The target is a flavin reductase from Chloroflexota.

Target sequence: MPPTMNQLVSVDPTAFRQVMRRFPTGVTLLTVRAGDAIHGMTANSFTSVSLDPVLVLVCIKKNSATHEFVSRAGYFAINILSDAQELVARRFAHQVASPADPFADLAYHAEATGAPILDDCIGFLDCRVVAAHDAGDHTIFVGEAHALGFGASREATPLLWLDGTYESLAR

Starting binder sequence: MLTPRQVELAKSQLAQAEAAGAPEEEIEAMRRVLEANARGEGENVEQDYMDALSKLSPYVEGGDELRQ

Folding the sequences together gives this model.
Amino acid sequence: MPPTMNQLVSVDPTAFRQVMRRFPTGVTLLTVRAGDAIHGMTANSFTSVSLDPVLVLVCIKKNSATHEFVSRAGYFAINILSDAQELVARRFAHQVASPADPFADLAYHAEATGAPILDDCIGFLDCRVVAAHDAGDHTIFVGEAHALGFGASREATPLLWLDGTYESLAR
Amino acid sequence: MLTPRQVELAKSQLAQAEAAGAPEEEIEAMRRVLEANARGEGENVEQDYMDALSKLSPYVEGGDELRQ
């Protein structure tokens, strides 16, 4: 019998999501301040880019509130979430009911840009946007870290995203 | 003043938030922004827009970047 080929599927958004669900990621809360308004969004479309200068990126859907905030502010912060913060992740992903002010029961402070930094995150990067690249239905925002550090949950097990569900490492 | 893209986003978010049963206060905040923009009135229409976006965001689907 000839060997079977790998399963090929049509290149479309549904098949793309099915493949990507097998790629585990951490989970972040992206935060932004524009004037007096603050905004947050659960995201895993984040990665490191460069050590010198210290750069990260985030991919943000065009025609979204988050895109408006990052574009107007020119800043964003990344808050790495622990497995104790699944409810926070669900809230800012609109997967559960949210208070009218989704930050009202969260402890946070500002570092360099004014963006909310969760006191109990694992770690954070507070960034200035240094480039924005058109990428289909998203924009790739490249940010240079102006501040970075750890939150109160530095030693906690990180929150993971795999198979379209939140997971935690066995520890 | 808001760009046509910003107006389109505001209307889309308003429709989604209304369908999701967002509080009338938050709905009216964005309506006032759109009305002020249409009349060429309002001192801080862009900041009011950002404030209204923030208030509506809990009620609008697709506000996350989780790859599934």

Every structure here, and every gain, loss or lack of change in binding, is a computed estimate rather than a measurement.

## Candidate 1: S57→L

Q: The binder's S57, in helix 3, hydrogen-bonds through its backbone to target H94. Is predicted binding preserved in the S57→L variant?

A: No, it's reduced, and the starting design remains the baseline. The variant finds no reliable pose. Leucine has the same backbone groups as serine, so its bulk or missing hydroxyl is the likelier problem.

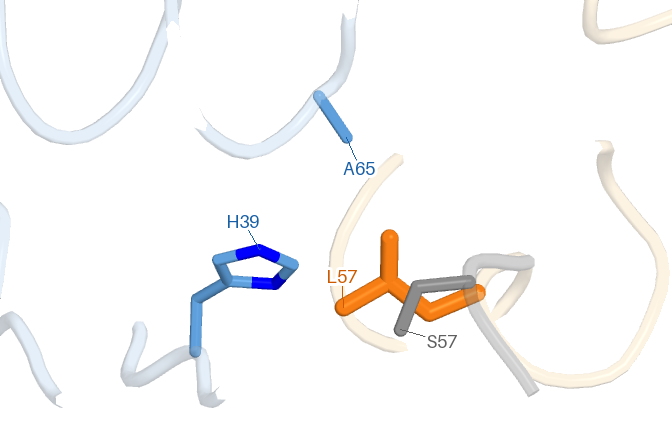
S57→L near target H39 and A65, with the old side chain gray, the new one orange and target residues blue. The close-ups each come from a single predicted structure, whose polar contacts are dashed; the text follows the consensus of the predictions, so the two can differ.

## Candidate 2: E46→F

Q: The binder's E46, in helix 3, lies against target R72 and forms a salt bridge with it. Does E46→F make this a better binder in the model?

A: No, it's about the same, so the swap is dropped. F46 still rests on target R72. An aromatic ring can stack against arginine, which may offset the lost charge pair.

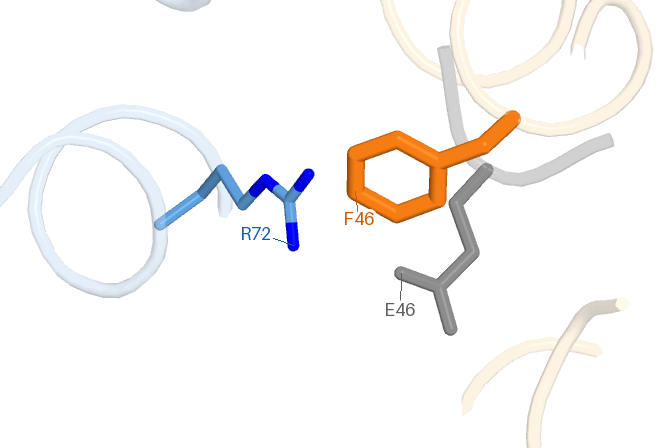
E46→F beside target R72.

## Candidate 3: M50→A

Q: The binder's M50, in helix 3, packs against target E68, F69 and R72. Would M50→A be expected to help or hurt the interaction?

A: Hurt, badly, and the baseline stands. No convincing pose emerges. Alanine's methyl group is probably too short to cover target F69 and the hydrocarbon stems of its neighbors.

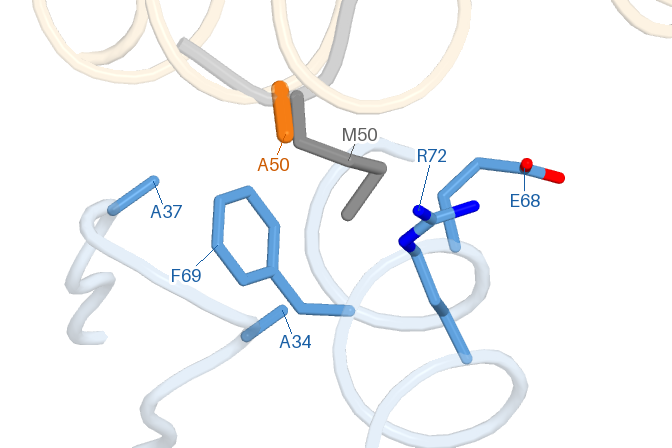
M50→A laid onto the earlier pose, with target A34, A37, E68, F69 and R72.

## Candidate 4: D51→L/G62→P

Q: The binder's D51, in helix 3, only grazes target D36 and A37, while G62, in the tail after that helix, has no steady partner. Does D51→L/G62→P help or hurt predicted binding?

A: It helps, and becomes the baseline. The pose shifts: L51 packs against target A37, P62 brushes target A93, and binder E65 gains a salt bridge to target R21 while leaving target M41 and T42. Leucine removes a negative charge near target D36 and proline may stiffen the tail; either could contribute.

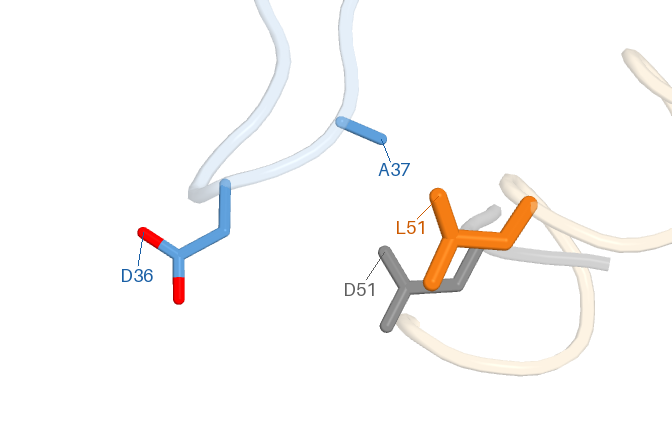
D51→L beside target D36 and A37.

## Candidate 5: M50→K

Q: The binder's M50 still sits on target E68, F69 and R72. Is binding expected to be preserved with M50→K?

A: No, it's sharply reduced, and methionine stays. The model cannot place the binder with confidence. Lysine is long enough, but its charge probably suits neither the ring of target F69 nor the positive target R72.

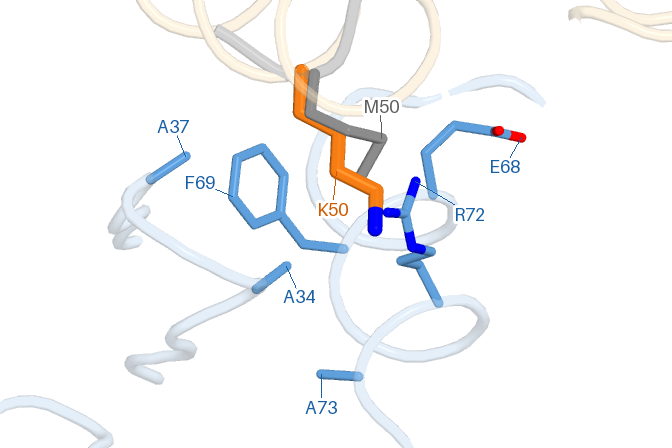
M50→K laid onto the earlier pose, with target A34, A37, E68, F69, R72 and A73.

## Candidate 6: Y49→H

Q: The binder's Y49, in helix 3, both hydrogen-bonds to target E68 and packs against it. Does Y49→H make a better predicted binder?

A: No, a much worse one, so it is discarded. There is no dependable pose. Histidine can donate a hydrogen bond, but it may lack the reach and ring surface that tyrosine offers target E68.

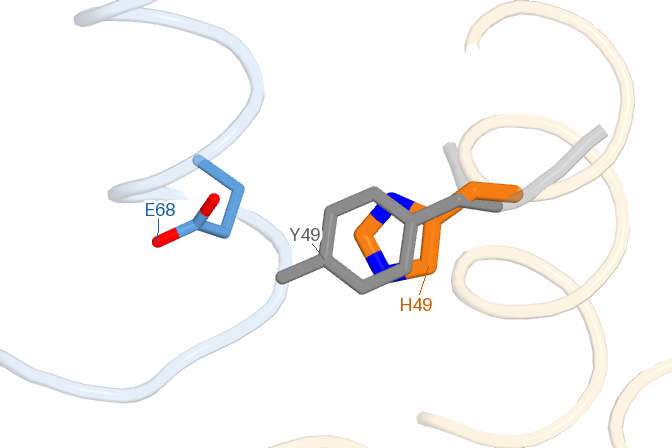
Y49→H laid onto the earlier pose, beside target E68.

## Candidate 7: E65→R

Q: The binder's E65, in the tail, forms salt bridges with target R17 and R21 and lies against the latter. Would E65→R help or hurt the modelled interaction?

A: Hurt, by a wide margin, and the baseline holds. R65 merely skims target N44, and farther away binder R5 loses its salt bridge to target E68. A positive side chain is probably repelled by the target arginines that attracted glutamate.

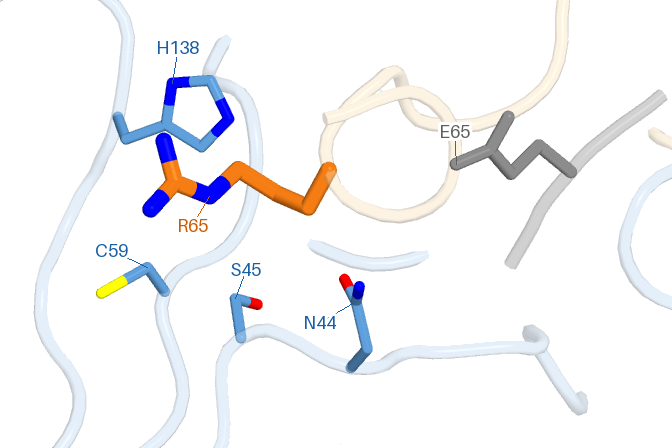
E65→R with the old binder laid onto the new pose, near target N44, S45, C59 and H138.

## Candidate 8: Q47→D/S54→A/E65→D

Q: In the binder's helix 3, Q47 hydrogen-bonds to the backbone of target A34, and S54 bonds to target H39 and rests on target F69. Binder E65 pairs with target R17 and R21. Does Q47→D/S54→A/E65→D help or hurt in the prediction?

A: It helps, and all three swaps enter the baseline. In a shifted pose, D47 forms a salt bridge with target R72, A54 lightly meets target A37, I38 and F69, and D65 just reaches target N44. Binder D64 gains a hydrogen bond to target H138, and binder L66 packs against target Y166. The new charge pair may matter, but no swap is tested alone.

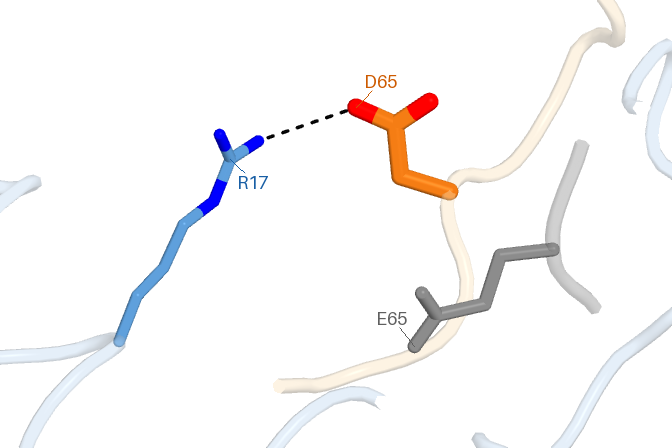
E65→D with the old binder laid onto the new pose, near target R17.

## Candidate 9: L9→Y/M50→F/G63→A

Q: The binder's L9, in helix 1, packs against target N63, S64 and E68, and M50 against target F69 and R72. In the tail, G63 grazes target M41, K61 and S64. Is predicted binding preserved with L9→Y/M50→F/G63→A?

A: Yes, essentially preserved, though the baseline is kept. Y9 adds packing and a hydrogen bond to the backbone of target A65, F50 also reaches target A34 and E68, and A63 brushes target A93 and H94. Losses elsewhere, including binder Q6's bond to target E68, may cancel these gains. Positions 9 and 50 both appear to accept a ring.

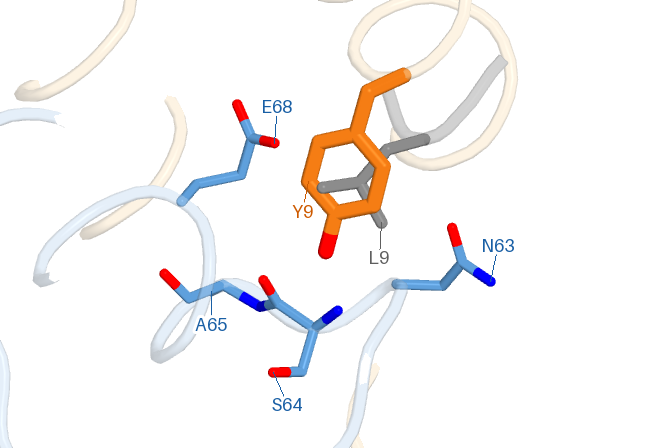
L9→Y among target N63, S64, A65 and E68.

## Candidate 10: Y59→S/V60→I

Q: Early in the binder's tail, Y59 lightly touches target H94 and A100, and V60 lightly touches target H94. Does Y59→S/V60→I improve the binder's predicted binding?

A: No, it's far worse, and neither swap is kept. S59 has no lasting contact, while I60 makes a backbone hydrogen bond to target H94. These contacts do not explain so large a drop; the tail's own shape may be involved.

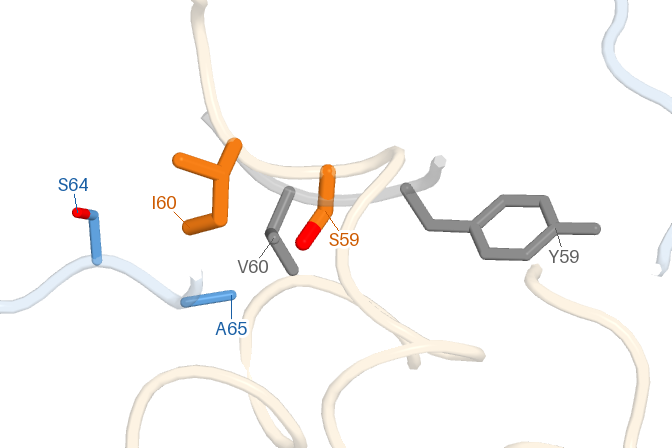
V60→I and Y59→S with the old binder laid onto the new pose, near target S64 and A65.

## Candidate 11: M50→D/A54→T/Q68→E

Q: The binder's M50 covers target F69 and R72, A54 skims target A37, I38 and F69, and the terminal Q68 lies against target R21 and W161. Would M50→D/A54→T/Q68→E be predicted to help or hurt?

A: Hurt, severely, leaving the baseline unchanged. No trustworthy pose is found. A short, charged side chain at 50 is the natural suspect, given how alanine and lysine fare there, but the other swaps may share the blame.

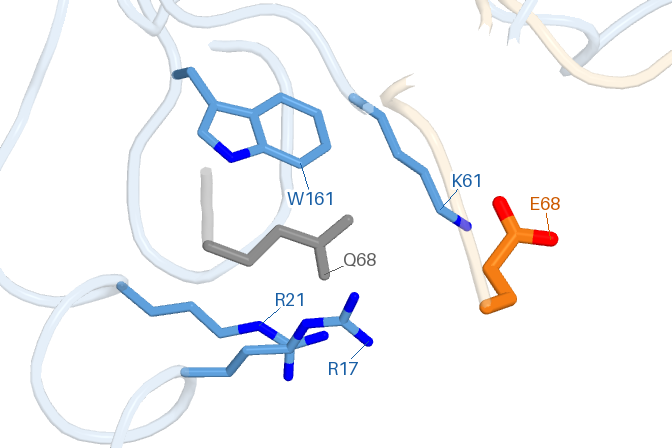
Q68→E laid onto the earlier pose, with target R17, R21, K61 and W161.

## Candidate 12: M50→W/R67→L

Q: The binder's M50 rests on target F69 and R72. In the tail, R67 makes backbone hydrogen bonds to target N44 and W161 and packs against target S45. Does M50→W/R67→L help or hurt computed binding?

A: It hurts greatly and is set aside. W50 spreads over target A34, E68, F69 and R72, but binder D47 loses its salt bridge to R72, and L67 hardly meets target N44. Tryptophan may crowd the site, or leucine may unseat the tail, which also loses contacts with target H138 and Y166.

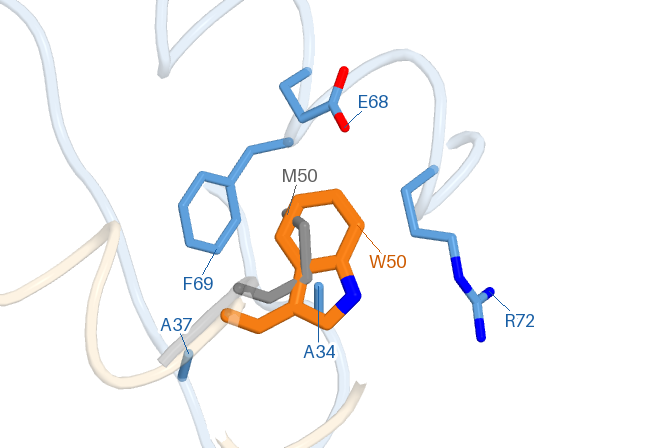
M50→W with target A34, A37, E68, F69 and R72.

## Candidate 13: E61→Q/L66→G

Q: In the binder's tail, E61 brushes target H94, and L66 nestles among target T42, N44, W161 and Y166. Is modelled binding preserved in the E61→Q/L66→G variant?

A: Yes, essentially, and the baseline stays as it is. Q61 keeps the same light touch, while G66 trades the packing for a backbone hydrogen bond to target R17. The tail seems able to find another foothold.

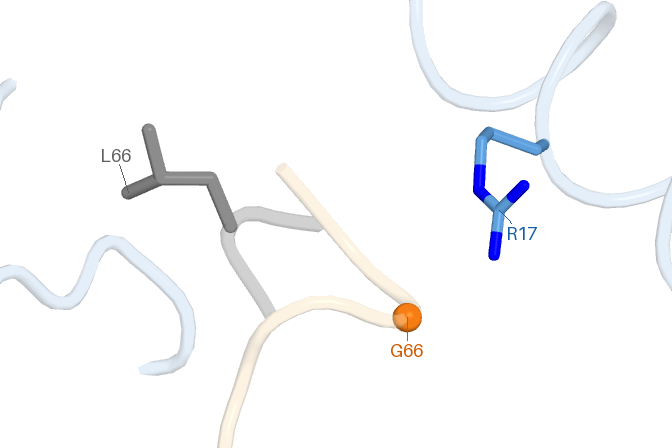
L66→G with the old binder laid onto the new pose, near target R17.

## Candidate 14: Y49→P/V60→L

Q: The binder's Y49 lies against target E68, and V60 only just meets target H94. Does Y49→P/V60→L make a better binder in the prediction?

A: No, a far worse one, and it is dropped. Its pose is uncertain. Proline removes the aromatic ring and probably distorts helix 3, though a cost from L60 cannot be excluded.

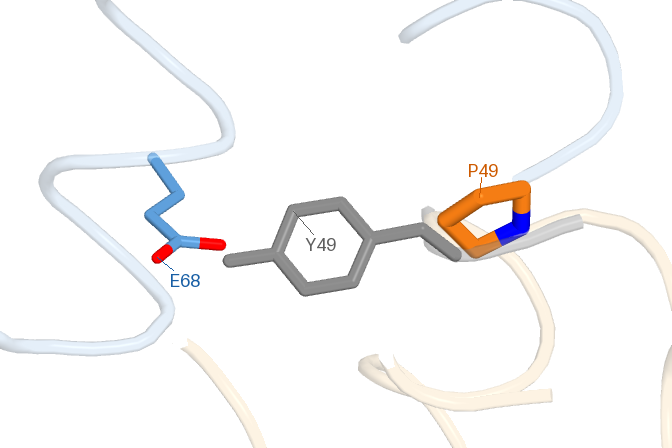
Y49→P beside target E68.

## Candidate 15: E46→P/P62→E/L66→N

Q: The binder's E46 forms a salt bridge with target R72, P62 packs against target M41, A93 and H94, and L66 against target T42, N44, W161 and Y166. Would E46→P/P62→E/L66→N help or hurt the predicted interaction?

A: Neither, really, so none is carried forward. P46 hydrogen-bonds through its backbone to target R72, E62 moves to target S64 and A65, and N66 grazes target H138. Again, both the salt bridge at 46 and the leucine at 66 look replaceable.

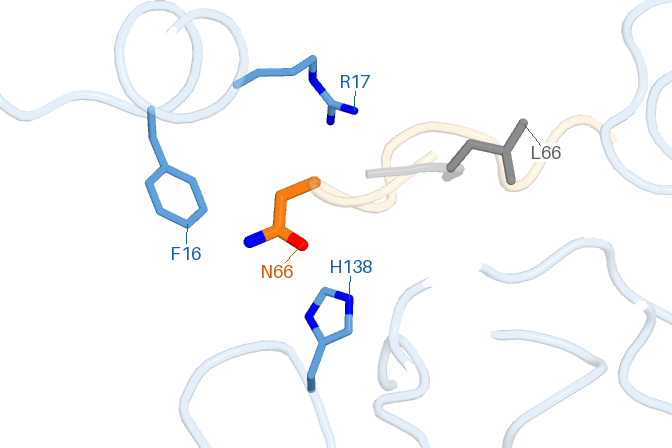
L66→N with the old binder laid onto the new pose, near target F16, R17 and H138.

## Candidate 16: E46→D/Y59→F

Q: The binder's E46 pairs with target R72, and Y59 skims target H94 and A100. Does E46→D/Y59→F help or hurt in the model?

A: It hurts a great deal, and the baseline stands. No reliable pose forms, although both swaps are conservative. Position 46 has tolerated larger changes, so suspicion falls on the lost hydroxyl of Y59, without proof.

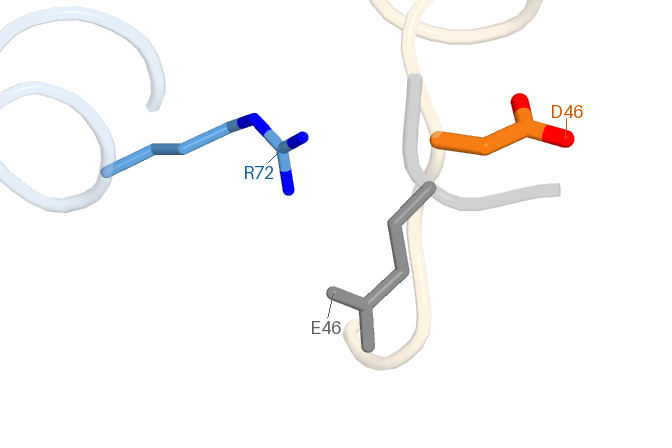
E46→D beside target R72.

## Candidate 17: L9→F/D64→S/R67→E

Q: The binder's L9 packs against target N63, S64 and E68, and D64 hydrogen-bonds to target H138. Binder R67 holds target N44 and W161 through its backbone and rests on target S45. Is predicted binding preserved with L9→F/D64→S/R67→E?

A: Preserved and improved, making this the baseline. F9 extends its packing to target A65, binder S64 lightly touches target M41 and T42, and E67 forms a salt bridge with target R21. A broader nonpolar surface and an acid near the target's arginines are both plausible reasons, but their effects cannot be separated.

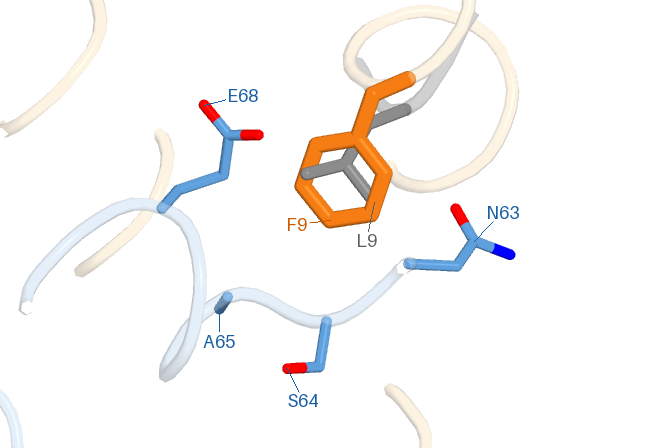
L9→F among target N63, S64, A65 and E68.

## Candidate 18: E46→D

Q: The binder's E46 still has its salt bridge to target R72. Does E46→D alone make this a better predicted binder?

A: Yes, it does, and it joins the baseline. D46 scarcely reaches target R72. In the tail, binder L66 gains packing on target V27 and A43, while binder E67 loses its salt bridge. The contacts offer no clear reason for the gain. The result does suggest that candidate 16 suffers from Y59→F, although the surrounding sequence also differs.

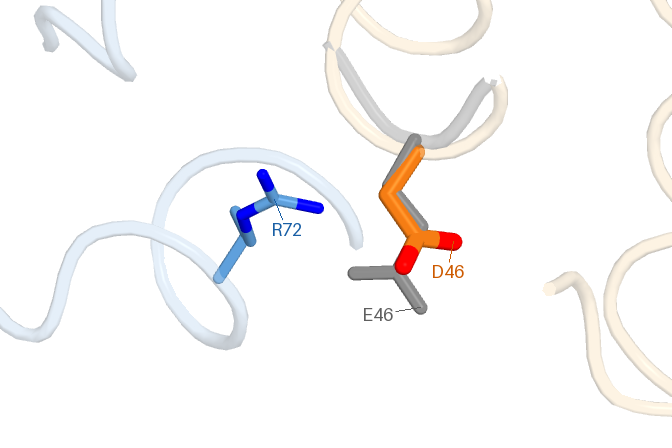
E46→D beside target R72.

## Candidate 19: S64→A

Q: The binder's S64 now packs against target M41 and A93 and hydrogen-bonds to the backbone of target T42. Would S64→A be expected to help or hurt?

A: Hurt, so serine stays. A64 retains only the contact with target A93. Binder L66 slips off target V27, and binder E67 regains its salt bridge to target R21. The serine hydroxyl probably helps pin the tail in a way alanine cannot.

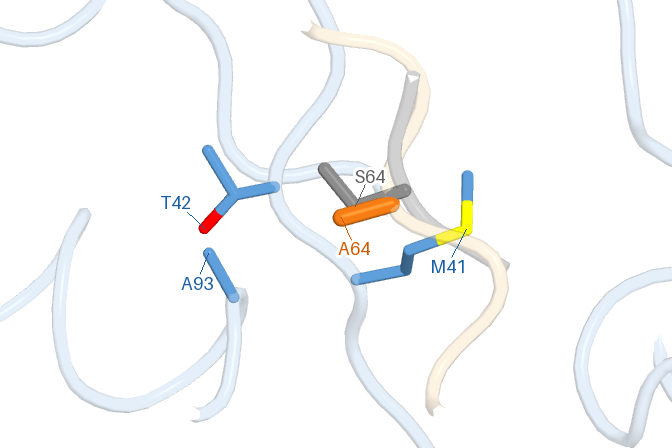
S64→A with target M41, T42 and A93.

## What the predictions favor

The best design is candidate 18, which carries L9→F/E46→D/Q47→D/D51→L/S54→A/G62→P/D64→S/E65→D/R67→E. It is predicted to bind far better than the start, with a confidently modelled interface.

Final binder sequence: MLTPRQVEFAKSQLAQAEAAGAPEEEIEAMRRVLEANARGEGENVDDDYMLALAKLSPYVEPGSDLEQ

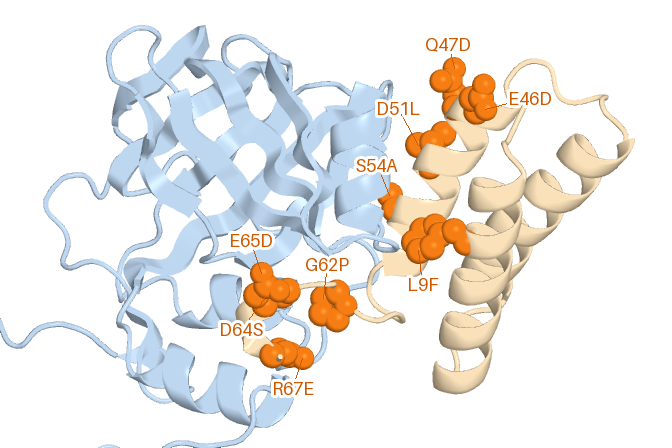
The final complex, with the target pale blue, the binder pale orange and side chains that differ from the start as orange spheres.

The predictions favor a firm grip on the target helix bearing E68, F69 and R72. Binder position 50 needs a sizeable nonpolar side chain, methionine or perhaps phenylalanine, and position 49 favors tyrosine against target E68. Around these, binder R5 and D47 pair with target E68 and R72, while F9 and L51 add packing, though D47, F9 and L51 each arrive with other swaps. Position 46 does best with aspartate and needs no salt bridge.

Toward the tail, the model prefers serine at binder position 57, near target H94, and at 64, where it bonds to the backbone of target T42. Acids at 65 and 67 appear to suit a region that includes target R17 and R21. Binder L66 packs extensively, yet seems dispensable.

The swaps to avoid are small or charged residues at 50, histidine or proline at 49, leucine at 57, alanine at 64 and arginine at 65. Binder Y59 and V60 are also best left alone: every candidate that alters either is predicted to bind far worse, though none changes just one residue.